Reading a nanobody interface on a HicA-family toxin, one residue at a time

The surface that this binder covers is a mixed one. Part of it is acidic, with glutamates and an aspartate along a helix and another glutamate in a nearby loop. Beside these lies a greasier area built from loop residues, including a phenylalanine, a leucine and the carbon chain of a lysine. A good partner has to satisfy both halves at once.

The target is a bacterial addiction module toxin of the HicA family, the toxin half of a toxin-antitoxin pair. The binder is a nanobody, a single antibody domain that reaches its target mainly through three variable loops. Both chains are numbered straight along the sequences shown here, not by an antibody scheme.

Target: MSERLPSLTPKQVLKALTRKEAGFYIHHVSASGHRYLAHPDDPSIRVVIPFHTRELPRGTLHSILKQAKLSREEFLDLLRG

Starting nanobody: QVQLQESGGGLVQTGGSLRLSCKASGRTSSLYVMAWSRQAPGKQREFVASIRLSSGVTYYSGSVKGRFTVSRDNAKETVYLQMNDLKPEDSAVYYCAAGRRIFMPLRPEEADYWGRGTQVTVSS

Backbone model:
């Protein structure tokens, strides 16, 4: 699949990952505002979202998806859904 | 909604092989995992195998690992269960299941959709 990820804010990413289909939850929020997400079905998953109002750099977005063990297609479905 | 239709069941000798198919139709874009479960008379429905549709990652119950292979053809919206080295204890109704959650092996209590089932009977 060659479909590119759209430009996204941390809030949009958090909303997508916390949908019931994905099932992530906020484990804690750091002093700097970073959201640390975990997944109840895979204790090895840890996702860090730098939380601000601006769009995430593309490298950061790709890192988040890799940490979340999500395919591009699954993530796009979560955004649209 | 989503409809699941199993096919390929039948009668086979011990040591034989069968290939089951499950075709999904309807609103299939919301499905992330498809699975096979089975139910023998007087027993609870048990998980057999599952596949994550996006990646092809598979899970198997211990009783079938090494003998059964689940696979997918996303263009045909179909999953398959290749069953080799069949034993009498594999006799059951085999059900196709599908789910809207990404990270689960899709055990029976987790499935959102079920097919009608197809009978597999393994003779000794």
């Amino acid at each position: 699949m060659s479909e590119r990820l759209p430009s996204l804010t941390p809030k949009q990413v958090l909303k997508a990952l916390t949908r019931k289909e994905a099932g992530f939850y906020i484990h804690h929020v750091s002093a700097s505002g970073h959201r640390y997400l975990a997944h109840p079905d895979d204790p090895s998953i840890r996702v860090v979202i730098p939380f601000h109002t601006r769009e995430l750099p593309r490298g950061t977005l790709h890192s988040i998806l890799k940490q979340a063990k999500l395919s591009r297609e699954e993530f796009l479905d979560l955004l649209r859904g | 909604q989503v409809q699941l239709q199993e096919s390929g069941g039948g009668l086979v000798q011990t040591g034989g092989s069968l290939r089951l198919s499950c075709k999904a139709s309807g609103r299939t874009s919301s499905l992330y995992v498809m699975a096979w479960s089975r139910q023998a008379p007087g027993k609870q429905r048990e998980f057999v195998a599952s596949i994550r549709l996006s990646s092809g990652v598979t899970y198997y119950s211990g009783s079938v690992k090494g003998r059964f292979t689940v696979s997918r053809d996303n263009a045909k919206e179909t999953v398959y269960l290749q069953m080799n080295d069949l034993k009498p204890e594999d006799s059951a109704v085999y059900y196709c299941a599908a789910g809207r959650r990404i990270f689960m092996p899709l055990r029976p209590e987790e499935a959102d959709y079920w097919g009608r089932g197809t009978q597999v009977t393994v003779s000794s």

In the starting model, the binder's first loop brings Tyr32 to the acidic helix, the second loop brings Arg52 and Ser54, and the third brings Arg100, Ile102 and Phe103. Each round makes one swap in the best design so far and keeps it only if the result improves. Structures and outcomes alike are computed, not measured: a structure prediction model scores each interface, and the effect of a swap is the difference between those scores.

The first round concerns Arg52 in the second loop. Its side chain hydrogen-bonds to the backbone of the target's Lys69 and forms a salt bridge with the target's Glu74. The swap is Arg52 to Tyr, which trades a positive charge for an aromatic ring. Can a ring do the job here?

Prediction: the swap is expected to hurt badly, and Arg52 stays. The model no longer places the binder on the target with any confidence, so there are no new contacts to read. A likely reason is charge: tyrosine is neutral and cannot form a salt bridge with Glu74.

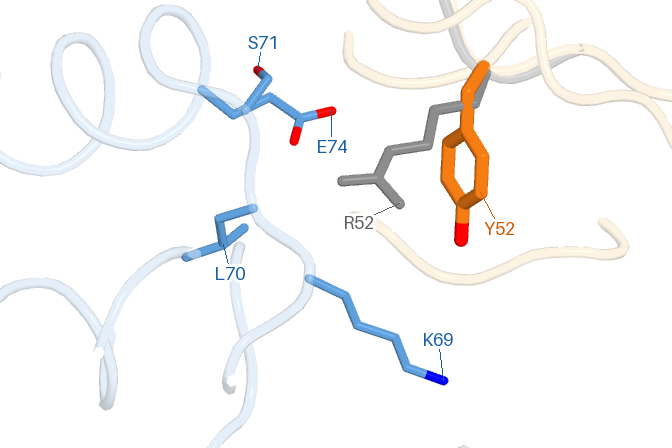
Close-up of Arg52 to Tyr laid onto the earlier design's pose, with the old side chain in gray, the new one in orange and the target's Lys69, Leu70, Ser71 and Glu74 in blue. Dashes in these pictures mark polar contacts in a single prediction; the discussion ignores those that don't recur across predictions.

Next comes Phe103 in the third loop, which lies against the target's Ala22, Phe24, His39, Lys69 and Leu70. The swap is Phe103 to Gln, giving a polar side chain in place of an aromatic one. Does this patch accept polarity?

Prediction: strongly deleterious. The variant scores far below the best design so far, which keeps its phenylalanine, and the modelled complex loses its definition. Glutamine has no aromatic ring to lay against Phe24 and Leu70, which probably matters here.

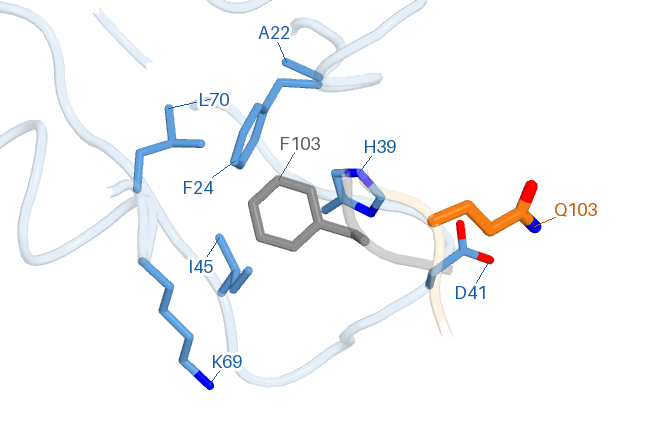
Close-up of Phe103 to Gln laid onto the earlier design's pose, with the target's Ala22, Phe24, His39, Asp41, Ile45, Lys69 and Leu70.

The same phenylalanine is swapped again, now Phe103 to Glu. The old contacts are those just described, and they include Lys69, a positively charged residue of the target. Could a negative charge find a partner there?

Prediction: this swap also scores far below the best design so far and is not kept. No dependable placement comes out of the model, so a new pairing with Lys69 cannot be claimed. The inference is that a charged, non-aromatic side chain is a poor replacement among the greasy neighbors.

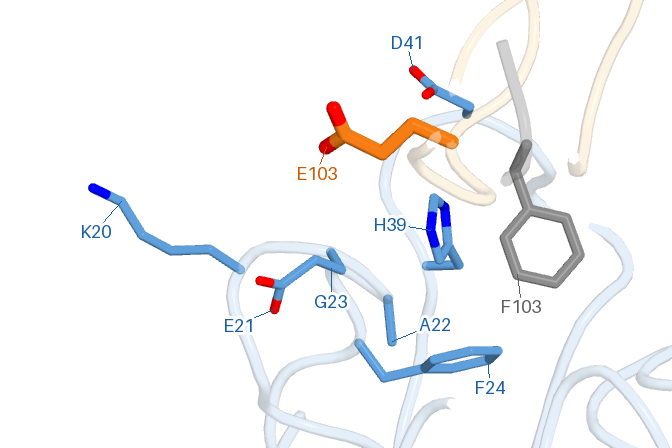
Close-up of Phe103 to Glu, with the target's Lys20, Glu21, Ala22, Gly23, Phe24, His39 and Asp41.

Arg101 sits in the third loop too, but it only grazes the target's Lys20 and Glu21. The swap is Arg101 to Asp, which reverses the charge. How much can a residue with such light contact matter?

Prediction: a great deal, since the swap is expected to hurt severely and Arg101 stays. The binder's position on the target becomes uncertain. Putting a negative charge near Glu21 may be part of the trouble, although Lys20 is also close, so the contacts explain this only partly.

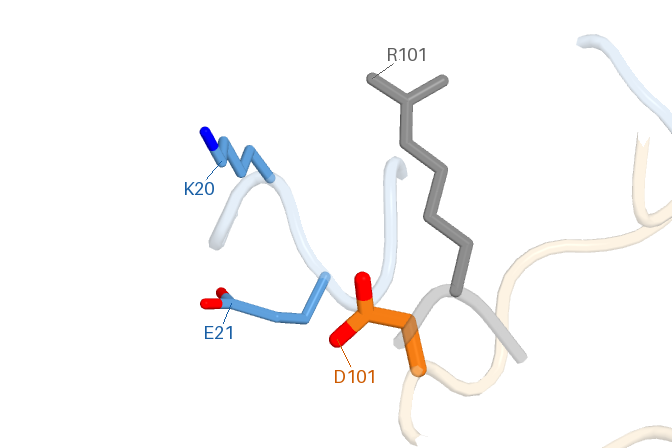
Close-up of Arg101 to Asp, with the target's Lys20 and Glu21.

One position earlier, Arg100 forms a salt bridge with the target's Glu21. The swap is Arg100 to Pro, which removes the charge and puts a rigid residue into the loop. Will the third loop tolerate it?

Prediction: deleterious by a wide margin, so the arginine remains. The model finds no placement it trusts. Proline restricts the backbone, and that may disturb a loop whose neighbors, Ile102 and Phe103, carry much of the contact.

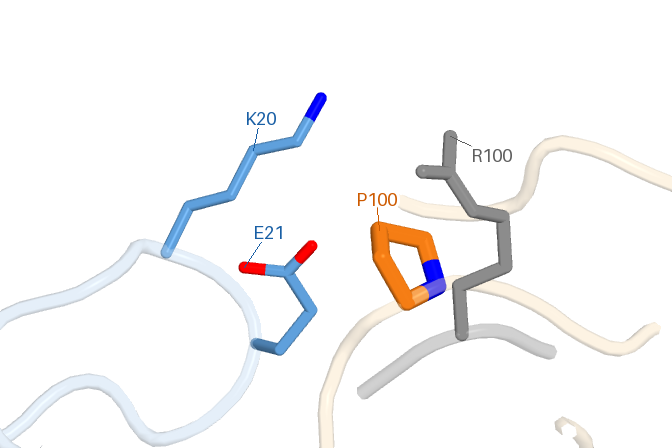
Close-up of Arg100 to Pro, with the target's Lys20 and Glu21.

Back at Phe103, the swap is now Phe103 to Ser. The phenylalanine still covers Ala22, Phe24, His39, Lys69 and Leu70, while serine is small and polar. Is a smaller side chain any easier to accommodate?

Prediction: no, the variant scores far below the best design so far, which is left unchanged. The predicted complex again falls apart as a confident model. Serine is too small to cover the same surface and has no ring, a plausible cause of the loss.

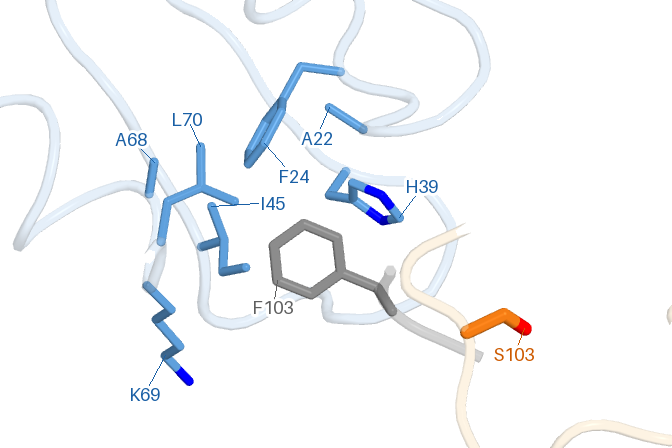
Close-up of Phe103 to Ser laid onto the earlier design's pose, with the target's Ala22, Phe24, His39, Ile45, Ala68, Lys69 and Leu70.

Ser54, in the second loop, makes a hydrogen bond to the target's Glu74 and rests against it. The swap is Ser54 to Gly, which removes the side chain altogether. What happens when this contact with the acidic helix is given up?

Prediction: beneficial. The variant scores above the best design so far and replaces it, so Gly54 is carried forward. The glycine's backbone now hydrogen-bonds to the target's Ser71, while Tyr32 elsewhere in the binder loses its contact with Glu74. Perhaps having no side chain lets the loop settle better against Ser71.

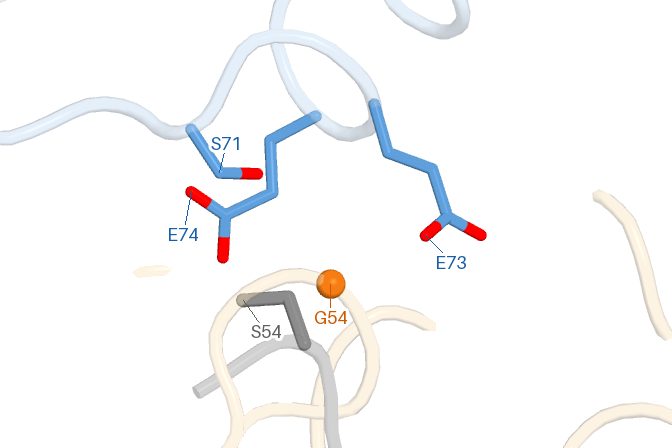
Close-up of Ser54 to Gly, with the target's Ser71, Glu73 and Glu74.

In this new background, Arg100 touches Glu21 only lightly, and the salt bridge seen at the start is no longer listed. The swap is Arg100 to Tyr, a neutral aromatic residue. Does a ring make better use of the spot?

Prediction: the swap is expected to hurt greatly, and Arg100 stays in place. The variant has no reliable modelled position on the target. A bulky ring may fit poorly beside Glu21, but the faint contact of the old residue does not really explain so large a drop.

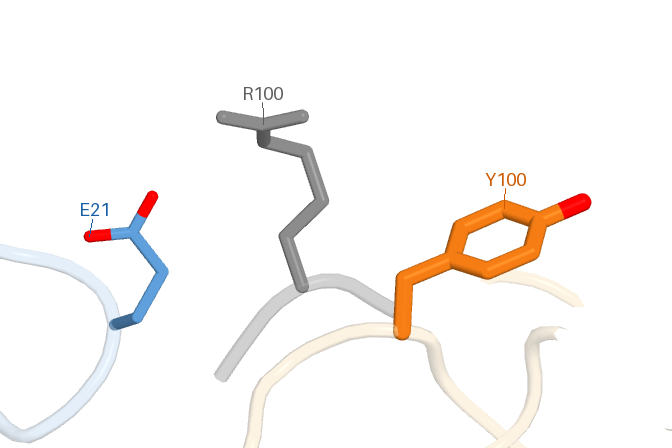
Close-up of Arg100 to Tyr, with the target's Glu21.

Phe103 to Gln now returns, this time with Gly54 in place. Phe103 lies against Phe24, His39, Lys69 and Leu70 of the target, and Ala22 has dropped off the list. Has the improved second loop made the third more forgiving?

Prediction: it has not. The swap is strongly deleterious in this background as well, and the best design so far keeps Phe103. Confidence in the complex is lost, which fits the earlier inference that a polar chain without a ring cannot replace phenylalanine here.

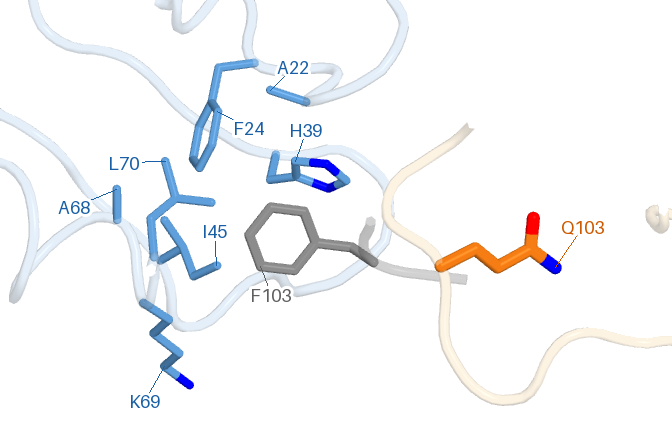
Close-up of Phe103 to Gln laid onto the earlier design's pose, with the target's Ala22, Phe24, His39, Ile45, Ala68, Lys69 and Leu70.

Arg52 is tested again as well, with Arg52 to Asn. The arginine still bonds to the backbone of Lys69 and pairs with Glu74. Asparagine is polar and can form hydrogen bonds, but it is shorter and uncharged. Is polarity enough?

Prediction: apparently not, as the variant scores far below the best design so far and is dropped. The model cannot settle on a pose. Like tyrosine before it, asparagine lacks the positive charge that pairs with Glu74, and this is the simplest reading of both results.

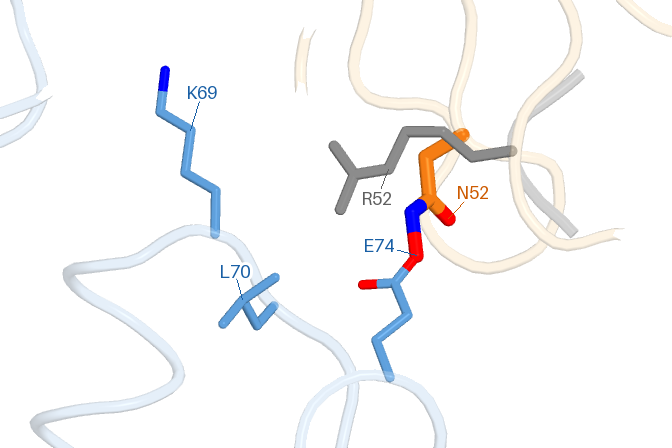
Close-up of Arg52 to Asn, with the target's Lys69, Leu70 and Glu74.

Ser55 sits next to Gly54 and brushes the target's Ser71 and Glu74. The swap is Ser55 to Trp, the largest side chain available. Can a light contact be built up into a broad one?

Prediction: the attempt is expected to hurt severely, and Ser55 stays. Instead of a broader contact, the model returns no placement worth trusting. Tryptophan is probably too large for this spot, where the loop runs close to the target.

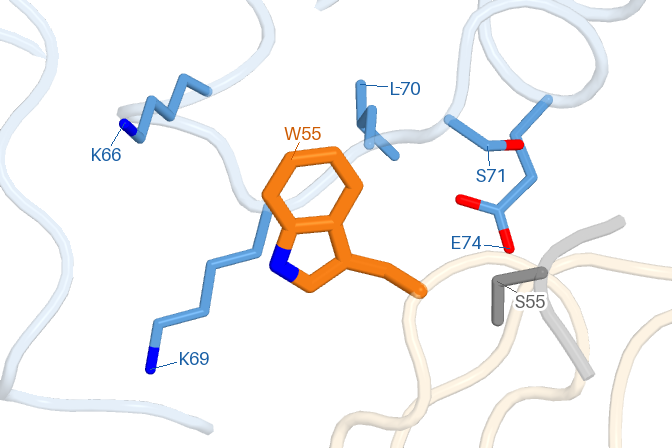
Close-up of Ser55 to Trp, with the target's Lys66, Lys69, Leu70, Ser71 and Glu74.

Tyr32, in the first loop, rests against the target's Glu21 and Asp77. The swap is Tyr32 to Phe, which keeps the ring and removes only its hydroxyl group. Does that polar group earn its place beside two acidic residues?

Prediction: the design does better without it. The swap is beneficial, and Phe32 joins Gly54 in the best design so far. The new ring lies against Glu21, Glu74, Asp77 and Leu78, a wider set than before. A less polar ring plausibly suits the greasy Leu78.

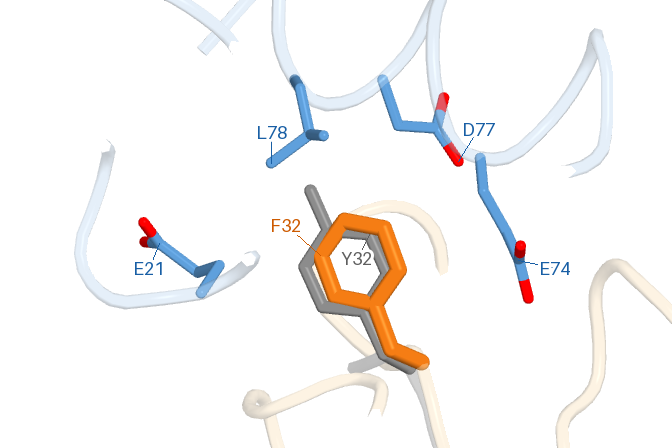
Close-up of Tyr32 to Phe, with the target's Glu21, Glu74, Asp77 and Leu78.

Also in the first loop, Ser29 lightly meets the target's Asp77. The swap is Ser29 to Asn, a somewhat larger polar residue. Does the extra reach turn a passing touch into a real contact?

Prediction: neutral. The score is about the same as that of the best design so far, so Ser29 is retained. Asn29 has no lasting contact with the target, and since the serine had little to lose, a flat result is unsurprising.

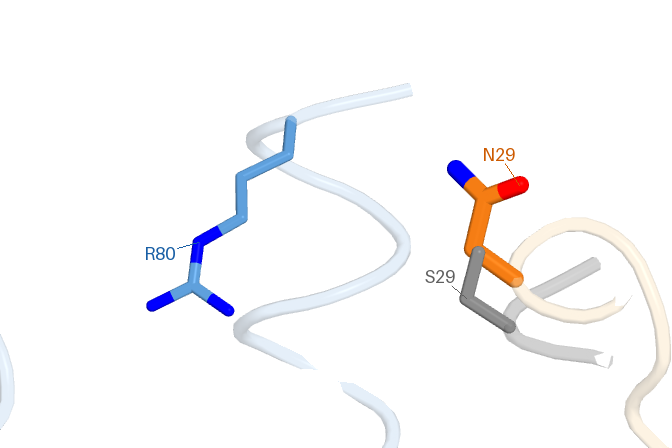
Close-up of Ser29 to Asn, with the target's Arg80.

Arg101 still grazes Lys20 and Glu21. The swap is Arg101 to Lys, which preserves the positive charge that aspartate reversed. Is charge all that counts at this position?

Prediction: the swap is expected to hurt, plainly though less drastically than aspartate did, and Arg101 stays. Lys101 makes the same faint contacts with Lys20 and Glu21, so the contacts don't account for the drop. Keeping the charge is evidently not sufficient in the model.

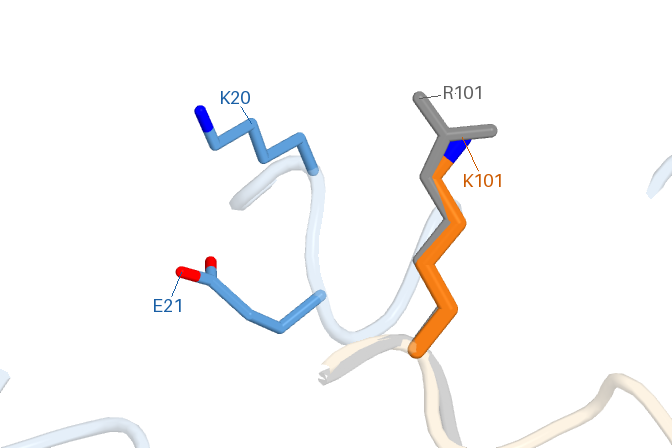
Close-up of Arg101 to Lys, with the target's Lys20 and Glu21.

Ser29, with its slight touch on Asp77, is swapped once more: Ser29 to Glu. This brings a negative charge toward a negatively charged residue of the target. Does the clash of like charges show?

Prediction: hardly at all. The variant scores level with the best design so far, which is kept as it is. Glu29 holds no steady contact with the target, so the new charge is probably not pressed against Asp77.

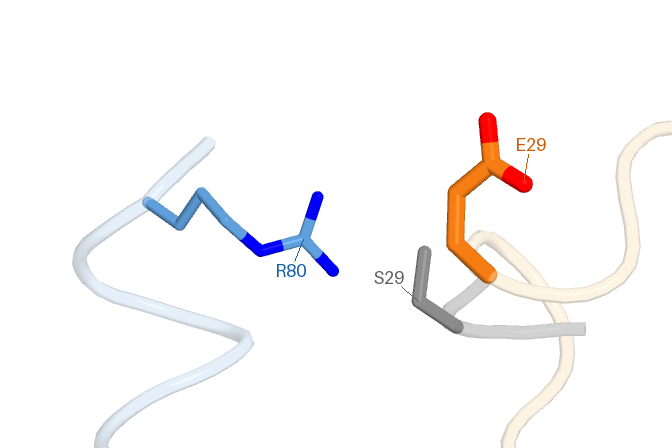
Close-up of Ser29 to Glu, with the target's Arg80.

Phe103 is now lying against Ala22, Phe24, His39, Lys69 and Leu70. The swap is Phe103 to Ile, which stays hydrophobic but gives up the ring. Is greasiness by itself sufficient?

Prediction: the model says no, and by a wide margin. This swap is strongly deleterious, the pose is no longer trustworthy, and Phe103 remains. Since isoleucine is hydrophobic, the missing aromatic ring is the more likely cause.

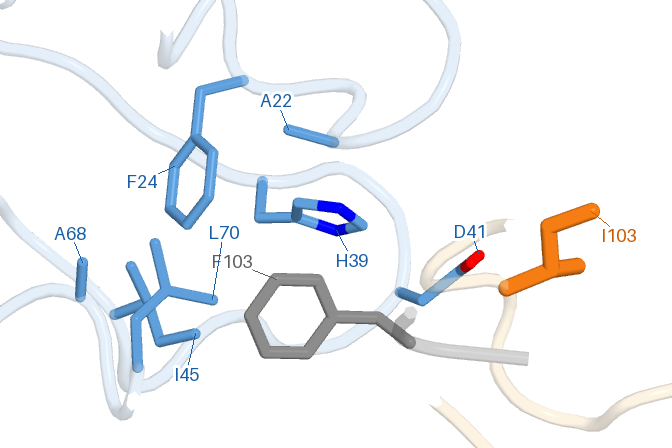
Close-up of Phe103 to Ile, with the target's Ala22, Phe24, His39, Asp41, Ile45, Ala68 and Leu70.

A close relative follows at the same position, Phe103 to Leu, set against the same five target residues. Leucine is hydrophobic and flexible, but it has no ring either. Does its different shape rescue the contact?

Prediction: it scores far below the best design so far, and the phenylalanine is kept. The model gives no firm placement for this variant. The result matches isoleucine's and supports the view that this patch favors an aromatic side chain, not just a greasy one.

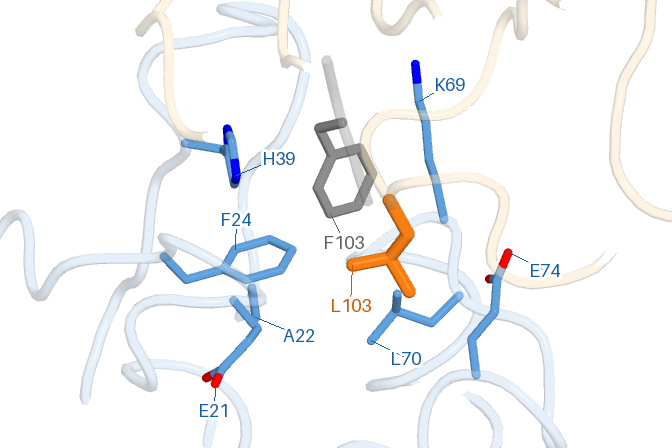
Close-up of Phe103 to Leu, with the target's Glu21, Ala22, Phe24, His39, Lys69, Leu70 and Glu74.

Ile102 bonds backbone to backbone with the target's Glu21, and its side chain lies against Glu21, Leu70, Glu74 and Leu78. The swap is Ile102 to Tyr, larger, aromatic and partly polar. Would a ring be welcome here too?

Prediction: it is expected to hurt severely, so Ile102 stays. The binder's placement becomes unreliable. Tyrosine is bulkier and more polar than isoleucine, and either property could spoil the fit near Leu70 and Leu78.

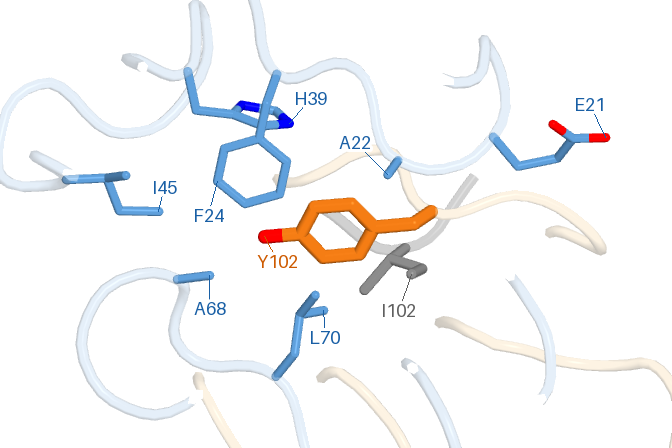
Close-up of Ile102 to Tyr, with the target's Glu21, Ala22, Phe24, His39, Ile45, Ala68 and Leu70.

Arg100 still makes only slight contact with Glu21. The swap is Arg100 to Ser, a small, neutral, polar residue. Can the loop do without this arginine if its replacement is modest in size?

Prediction: beneficial. The variant scores above the best design so far and takes its place, with Ser100 carried forward. Ser100 touches Glu21 as lightly as the arginine did, so the contacts don't explain the gain. A small side chain may simply sit more easily here than a bulky tyrosine or a rigid proline.

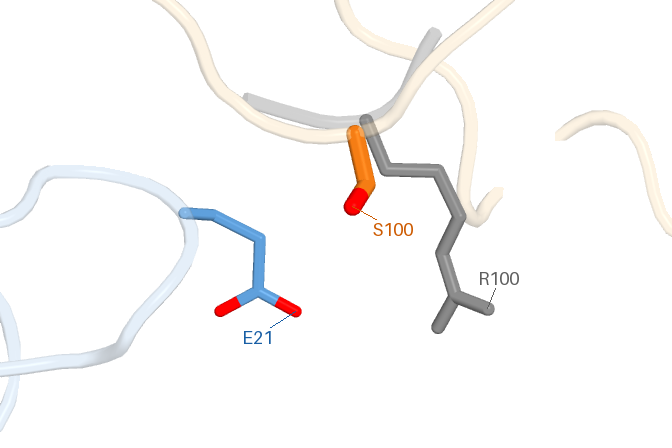
Close-up of Arg100 to Ser, with the target's Glu21.

The overall best design is therefore the one carrying Ser54 to Gly, Tyr32 to Phe and Arg100 to Ser. It is predicted to be far better than the start, and its modelled interface is held with moderate confidence.

Final nanobody: QVQLQESGGGLVQTGGSLRLSCKASGRTSSLFVMAWSRQAPGKQREFVASIRLGSGVTYYSGSVKGRFTVSRDNAKETVYLQMNDLKPEDSAVYYCAAGSRIFMPLRPEEADYWGRGTQVTVSS

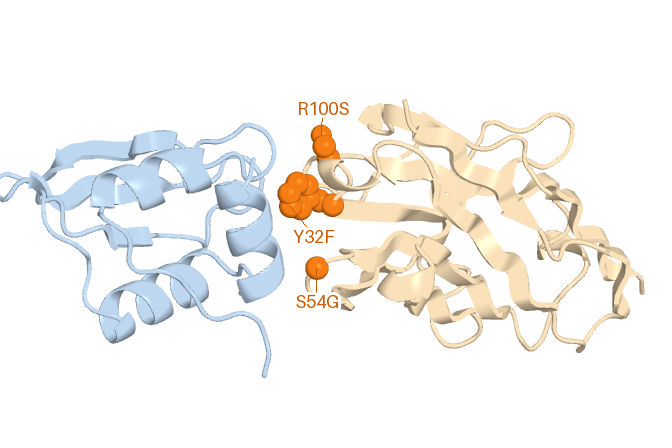
The whole final complex, with the target in pale blue, the binder in pale orange and the side chains that differ from the start as orange spheres.

What does this target want from a binder? The predictions favor an aromatic anchor at Phe103, set against Phe24, His39, Ile45, Lys69 and Leu70 of the target. Polar, charged, small and non-aromatic greasy replacements all lose heavily there. They also favor a positive charge at position 52: Arg52 pairs with Glu74 and holds the backbone of Lys69, and neither neutral substitute keeps a confident complex. At position 102, isoleucine is favored over tyrosine, the only alternative tried.

Around these anchors, the predictions favor restraint. Glycine at 54 lets the backbone bond to Ser71, phenylalanine at 32 gives a less polar ring near Asp77 and Leu78, and serine at 100 does better than the arginine it replaces. Large or rigid side chains are best avoided close by, judging by tryptophan at 55 and by tyrosine and proline at 100. Arg101 is worth keeping although its contacts are too faint to show why, and position 29 seems indifferent to the two changes tried. Whether the final design really binds is unknown; only an experiment can tell.